User: How does a minibinder cover a long, mostly helical surface where nonpolar side chains lie among charged ones, many of them acidic? That is the problem posed by exodeoxyribonuclease 7 small subunit from Actinomycetota.

The target sequence, possibly a single domain of the protein, is: MTDPDLTFQTATRELEEILRKLDGDDVNIDSLTVDLERASELIEWCRERLETTQHEVERIVTDLDND

The starting binder is: EPNPLDGIFKKLANGEFDKEEIKRVLRRLLFTIRAKADFAEVPKKSDDPKKWEEYLDEFQALMAKYQGTDDDKEMDKIEKQIDKLMEKAEKEFN

Predicted complex (target, then binder):
Amino acid sequence: MTDPDLTFQTATRELEEILRKLDGDDVNIDSLTVDLERASELIEWCRERLETTQHEVERIVTDLDND
Amino acid sequence: EPNPLDGIFKKLANGEFDKEEIKRVLRRLLFTIRAKADFAEVPKKSDDPKKWEEYLDEFQALMAKYQGTDDDKEMDKIEKQIDKLMEKAEKEFN
Repeated sequence: MTDPDLTFQTATRELEEILRKLDGDDVNIDSLTVDLERASELIEWCRERLETTQHEVERIVTDLDND
Repeated sequence: EPNPLDGIFKKLANGEFDKEEIKRVLRRLLFTIRAKADFAEVPKKSDDPKKWEEYLDEFQALMAKYQGTDDDKEMDKIEKQIDKLMEKAEKEFN
């Protein structure tokens, strides 16, 4: 499911919360699987967003070479 | 690129649970996302794209080294190097 309100800040905050649960002594494997599925979704969202941003940066560098 | 969590899901399905491996994978992914997002903000402030290109080359080299390491101490070392590079870039371009 697409989350229309995702940003890098909110996605990384959710990932940090999942990581924090792993630091606890009571790790529930069933809950962990659900959390890791969510983490995988968040990571893919972030990767797609970062690829778009990197293309914009590469265009700036390419323009420097076009003198 | 394969999602590093896919290997963890396979291990969990086989009854293998390694909390420290999962933490390391998530920490590496978190740092990578934050570093790339932070670095992408630098060009928006730059007056001199040629200077930024030098930082981009160094950043890419450090990130490649980071992705290739499996040692926690080496990960900590490279994370500090990337943080220093980002701090330097922000001072140069703000």

Reply: It has to bury nonpolar surface while leaving charged groups either a partner or access to water. Every structure here comes from a model, and every effect on binding is computed from those structures rather than measured. Each candidate is compared with the reference, meaning the best design so far, and its mutation carries forward only if it ranks higher.

User: What does E53→W do in the binder's third helix?

Reply: The ranking is essentially unchanged. Tryptophan keeps the contact with target V61 and removes a negative charge near target D65, but binder P43 loses contact with target V57. These effects may cancel, and E53 stays.

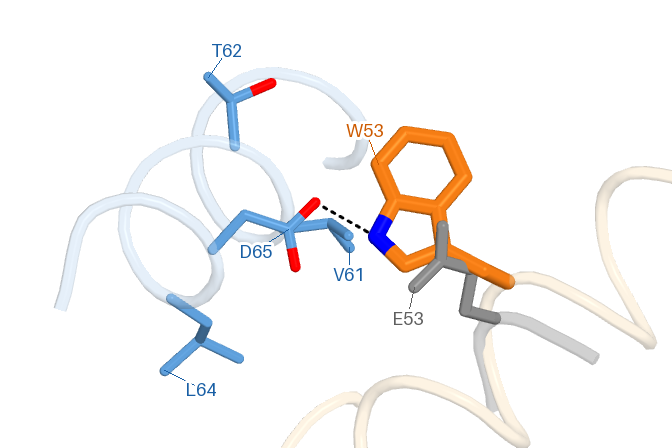
E53→W is shown near target V61 and D65, with the old side chain in gray, the new one in orange and target residues in blue. Throughout, dashed lines are the polar contacts of just the one model drawn; the text goes by what most predictions agree on, which may be fewer bonds.

User: And R34→T, in the second helix?

Reply: The predicted effect is neutral. Arginine has no consistent target contact in this reference, and threonine only grazes target T12, so little is exchanged. R34 remains.

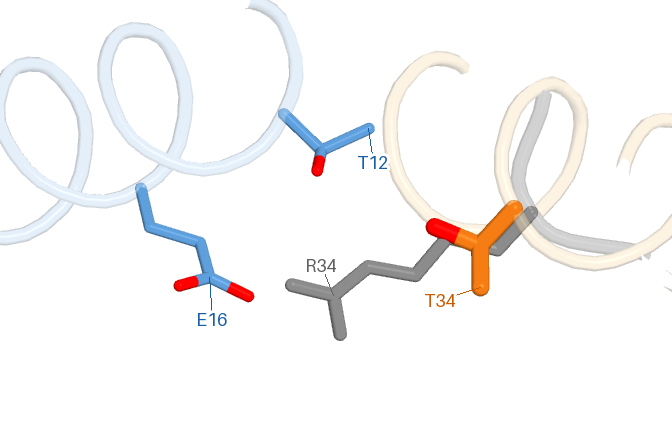
R34→T is shown with target T12 and E16.

User: How does L30→I fare in the same helix?

Reply: It is predicted to improve binding, and becomes the reference. Leucine lies against target T12, L15 and E16, while isoleucine keeps the latter two and trades T12 for L19. The side chains are isomers, so shape probably matters, with branching nearer the backbone suiting this partly nonpolar patch.

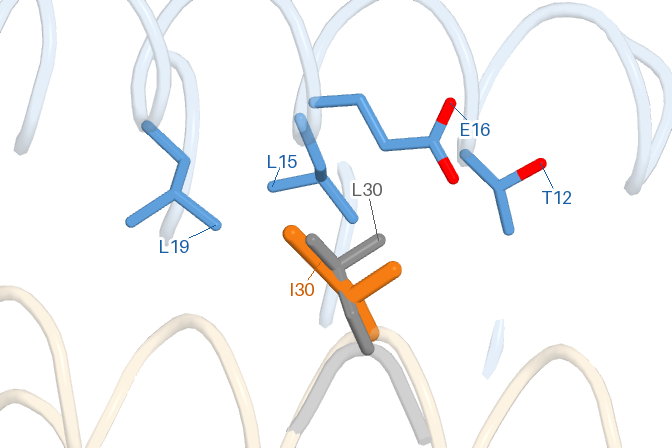
L30→I appears beside target T12, L15, E16 and L19.

User: What about I22→W, earlier in that helix?

Reply: This candidate ranks lower, so I22 stays. Isoleucine meets target L22, whereas tryptophan meets target L36, and binder F17 loses target I29. Binder K19 and K23 gain contact with target D23, but the bulky indole seems to cost more by disturbing the neighbouring hydrophobic cluster.

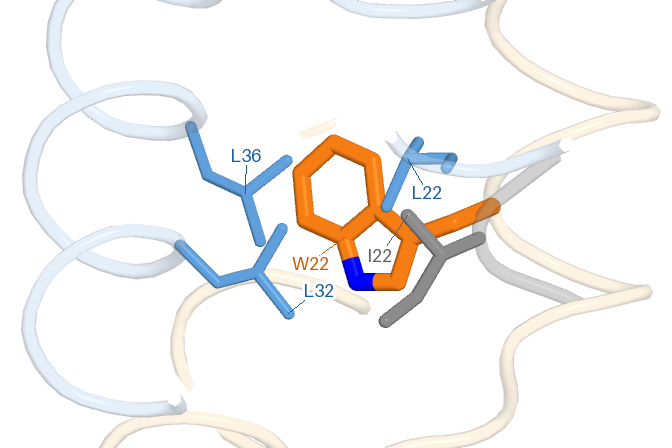
I22→W is shown among target L22, L32 and L36.

User: What happens with A40→Y, toward the helix's other end?

Reply: It is expected to enhance affinity and is carried forward. Alanine reaches only target T53, while tyrosine extends along target T53, Q54 and V57. The ring plausibly covers helical surface that a methyl group leaves exposed.

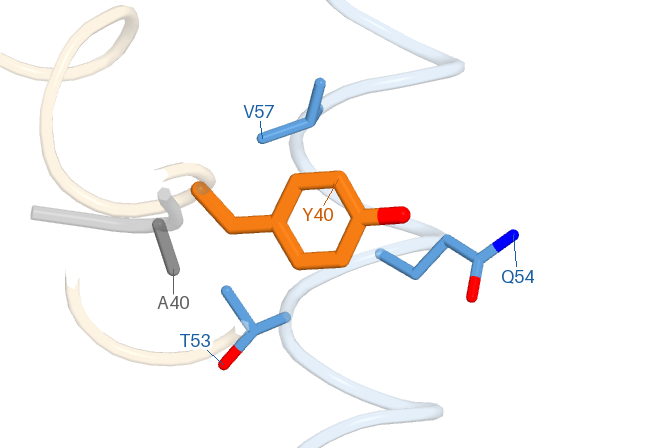
A40→Y appears alongside target T53, Q54 and V57.

User: Does I8→V in the first helix change anything?

Reply: It ranks level with the reference, and I8 is retained. Both side chains only brush target L36, so the extra carbon apparently contributes little to the interface.

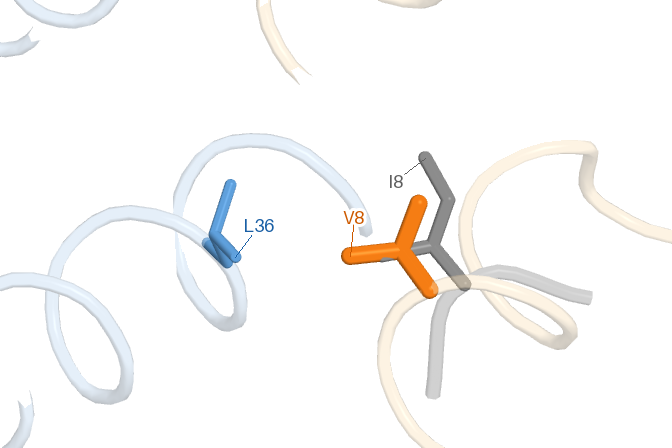
I8→V is shown with target L36.

User: How about A37→Y in the second helix?

Reply: Predicted binding stays about the same, so A37 remains. Either residue rests against target F8. Binder I33 gains target I43 and L50 but loses T12, and binder Y40 loses target T53, which suggests that contacts are redistributed without net benefit.

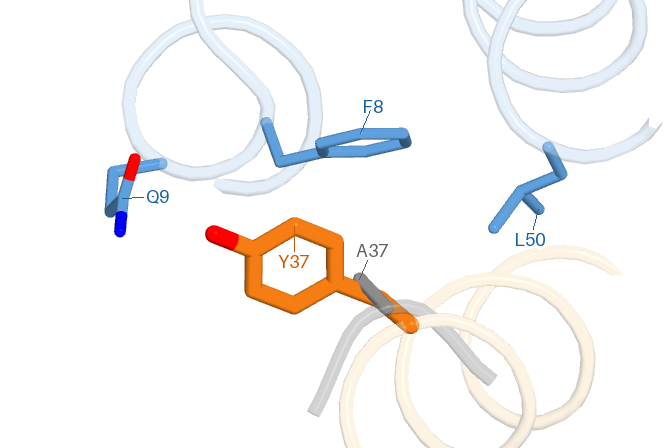
A37→Y is drawn with target F8, Q9 and L50.

User: What does P2→V do in the N-terminal loop?

Reply: It performs comparably in silico and is not adopted. The proline's backbone hydrogen bond to target R47 gives way to a glancing contact from valine. The contacts do not explain why losing that bond costs nothing evident.

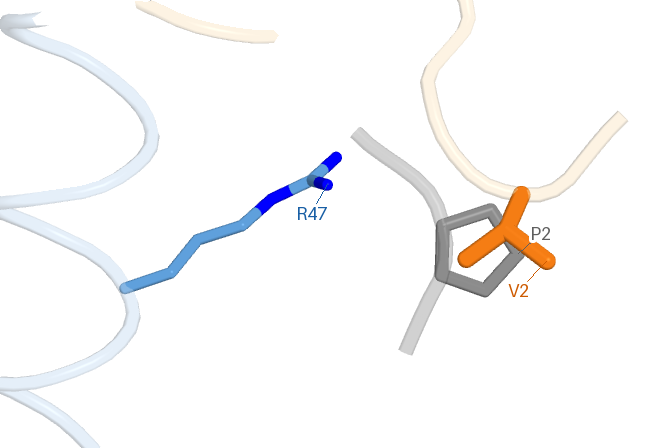
P2→V appears beside target R47.

User: And P4→D, in the same loop?

Reply: The ranking hardly moves, and P4 stays. Proline only skims target R47, and aspartate makes no lasting target contact. Placing an acid near an arginine does not ensure a salt bridge.

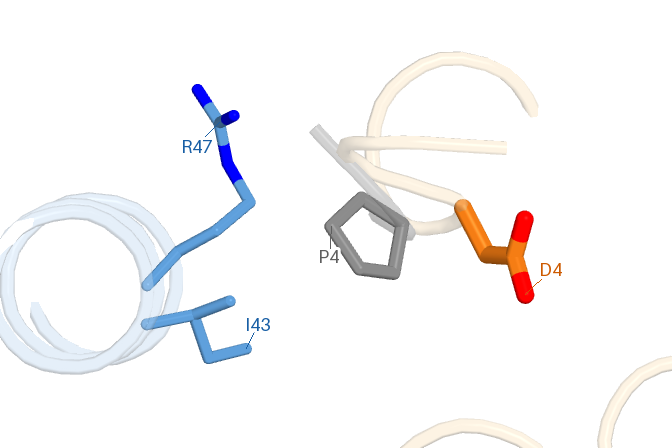
P4→D is shown with target I43 and R47.

User: What is the outcome of L5→Y in the first helix?

Reply: It is predicted to impair binding severely, so L5 is kept. Leucine nestles against target A39, S40 and I43, while tyrosine holds no stable contact. Binder N3 also loses its hydrogen bond to target S40, and binder F9 loses target E37. The longer, polar-tipped ring probably cannot fit there and unsettles its neighbours.

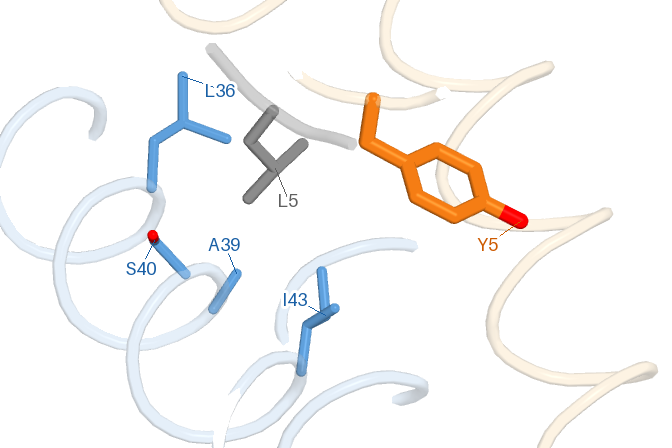
L5→Y is shown near target L36, A39, S40 and I43.

User: How does N3→D compare, back in the loop?

Reply: No appreciable change in affinity is expected. Aspartate is close to asparagine in shape and also hydrogen bonds to target S40, which may be all this position needs. N3 remains.

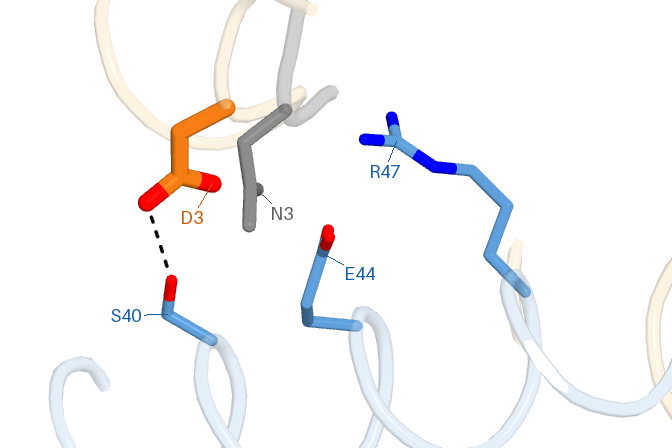
N3→D appears with target S40, E44 and R47.

User: What about L29→A in the second helix?

Reply: It outperforms the reference in silico and replaces it. Alanine keeps leucine's contact with target I43, and binder I33 gains target L50. Trimming the side chain may let the helix settle more comfortably against the target.

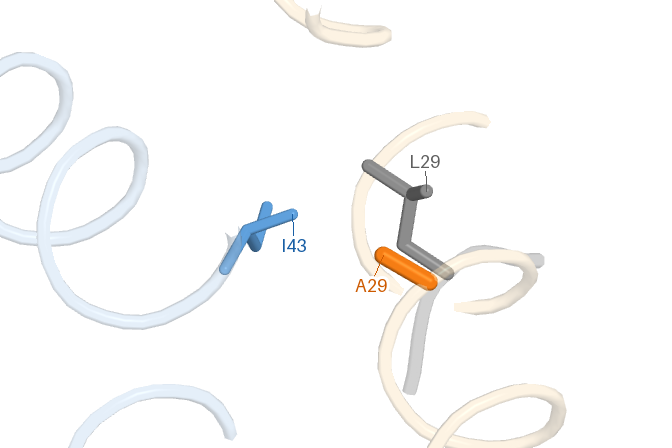
L29→A is shown beside target I43.

User: What follows from E1→K at the N-terminus?

Reply: It ranks about equal and is set aside. Glutamate makes only marginal contact with target R47, whereas lysine lies along it and forms a salt bridge with target E51. An ion pair at a flexible chain end may barely repay the cost of ordering and desolvating it.

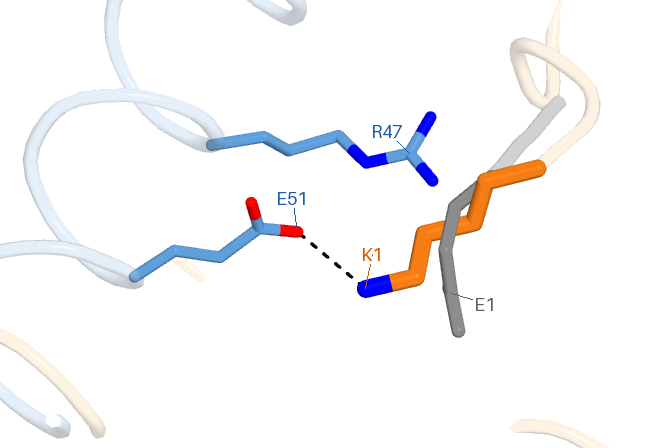
E1→K is drawn with target R47 and E51.

User: And W52→A in the third helix?

Reply: The predicted effect is negligible, and W52 stays. Alanine gives up the ring's contact with target V57, and binder N3 loses a hydrogen bond to target E44, while binder Y40 gains target L50. Either that gain compensates or the tryptophan contributes little despite its size.

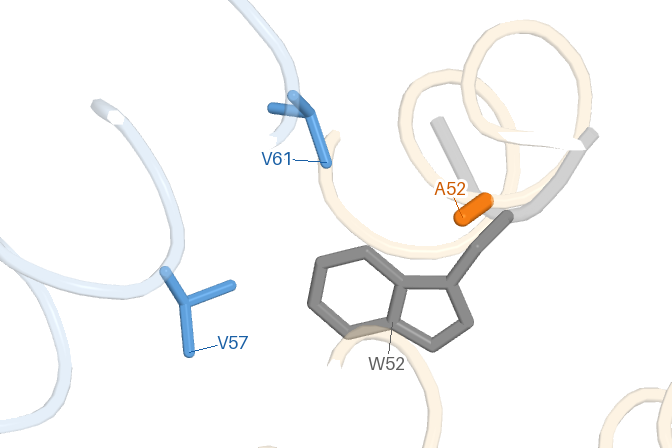
W52→A appears near target V57 and V61.

User: How does nearby K50→T do?

Reply: It holds roughly the same rank, leaving K50 in place. Both residues touch target L64, so that contact does not seem to need lysine's length or charge. Binder N3 again loses its bond to target E44 without an evident penalty.

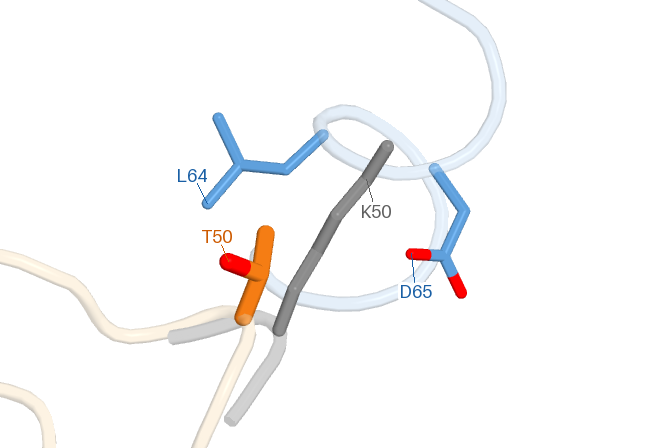
K50→T is shown with target L64 and D65.

User: What does I30→F do in the second helix?

Reply: The predicted effect is negative, so I30 is retained. Phenylalanine keeps target E16 but exchanges L15 for T12. Binder R34, which in this reference touches target T12 and forms a salt bridge with E16, loses both interactions, and binder F17 loses target V27. The ring appears too bulky for a spot that accepts leucine and favors isoleucine.

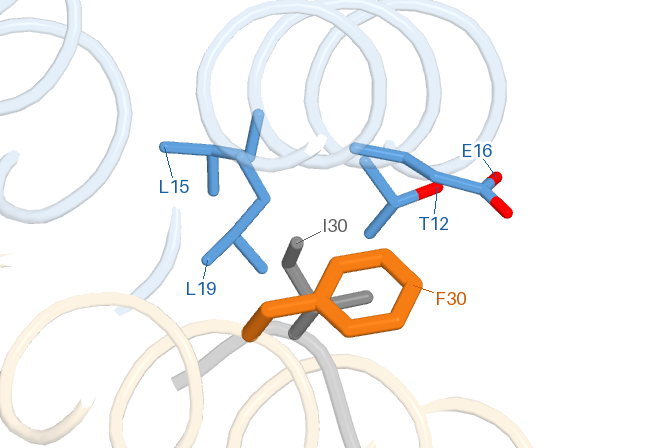
I30→F appears among target T12, L15, E16 and L19.

User: What about E1→S?

Reply: This candidate ranks higher and becomes the reference. Where glutamate scarcely reaches target R47, serine hydrogen bonds to it through both backbone and side chain, although binder N3 loses its bond to target E44. A short polar residue may secure the chain end more readily than long, flexible glutamate or lysine.

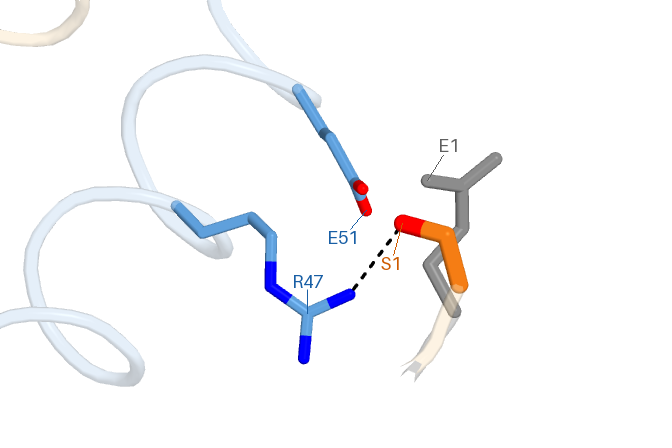
E1→S is shown with target R47 and E51.

User: Which design is best overall?

Reply: The one carrying E1→S/L29→A/L30→I/A40→Y, which ranks far higher than the start and has a confidently predicted interface.

Its sequence is: SPNPLDGIFKKLANGEFDKEEIKRVLRRAIFTIRAKADFYEVPKKSDDPKKWEEYLDEFQALMAKYQGTDDDKEMDKIEKQIDKLMEKAEKEFN

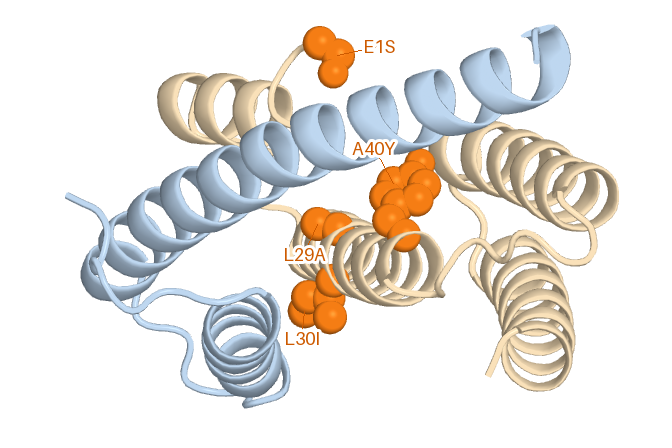
The whole complex shows the target in pale blue and the binder in pale orange, with side chains that differ from the start as orange spheres.

User: What does this target want from a binder?

Reply: The predictions favor a hydrophobic face whose side chains are sized position by position. Binder L5 against target A39, S40 and I43, binder I22 against target L22 and L36, and binder I30 against target L15, E16 and L19 all fare better than the aromatic replacements tried, most markedly L5. Binder position 29 favors alanine over leucine, whereas position 40 has room for tyrosine, which in the final model also hydrogen bonds to target Q54. Binder F9, F17, L26 and I33 extend this face, though no candidate tests them.

Around it, the models favor short hydrogen-bonding residues: serine at binder position 1 for target R47, and asparagine or aspartate at position 3 for target S40. Binder K23 and R34 form modelled salt bridges with target D23 and E16, but their worth in the final design is untested, and the third-helix mutations make little difference. The predictions argue against forcing rings into the aliphatic positions 5, 22 and 30, and against counting on an added peripheral charge to strengthen binding.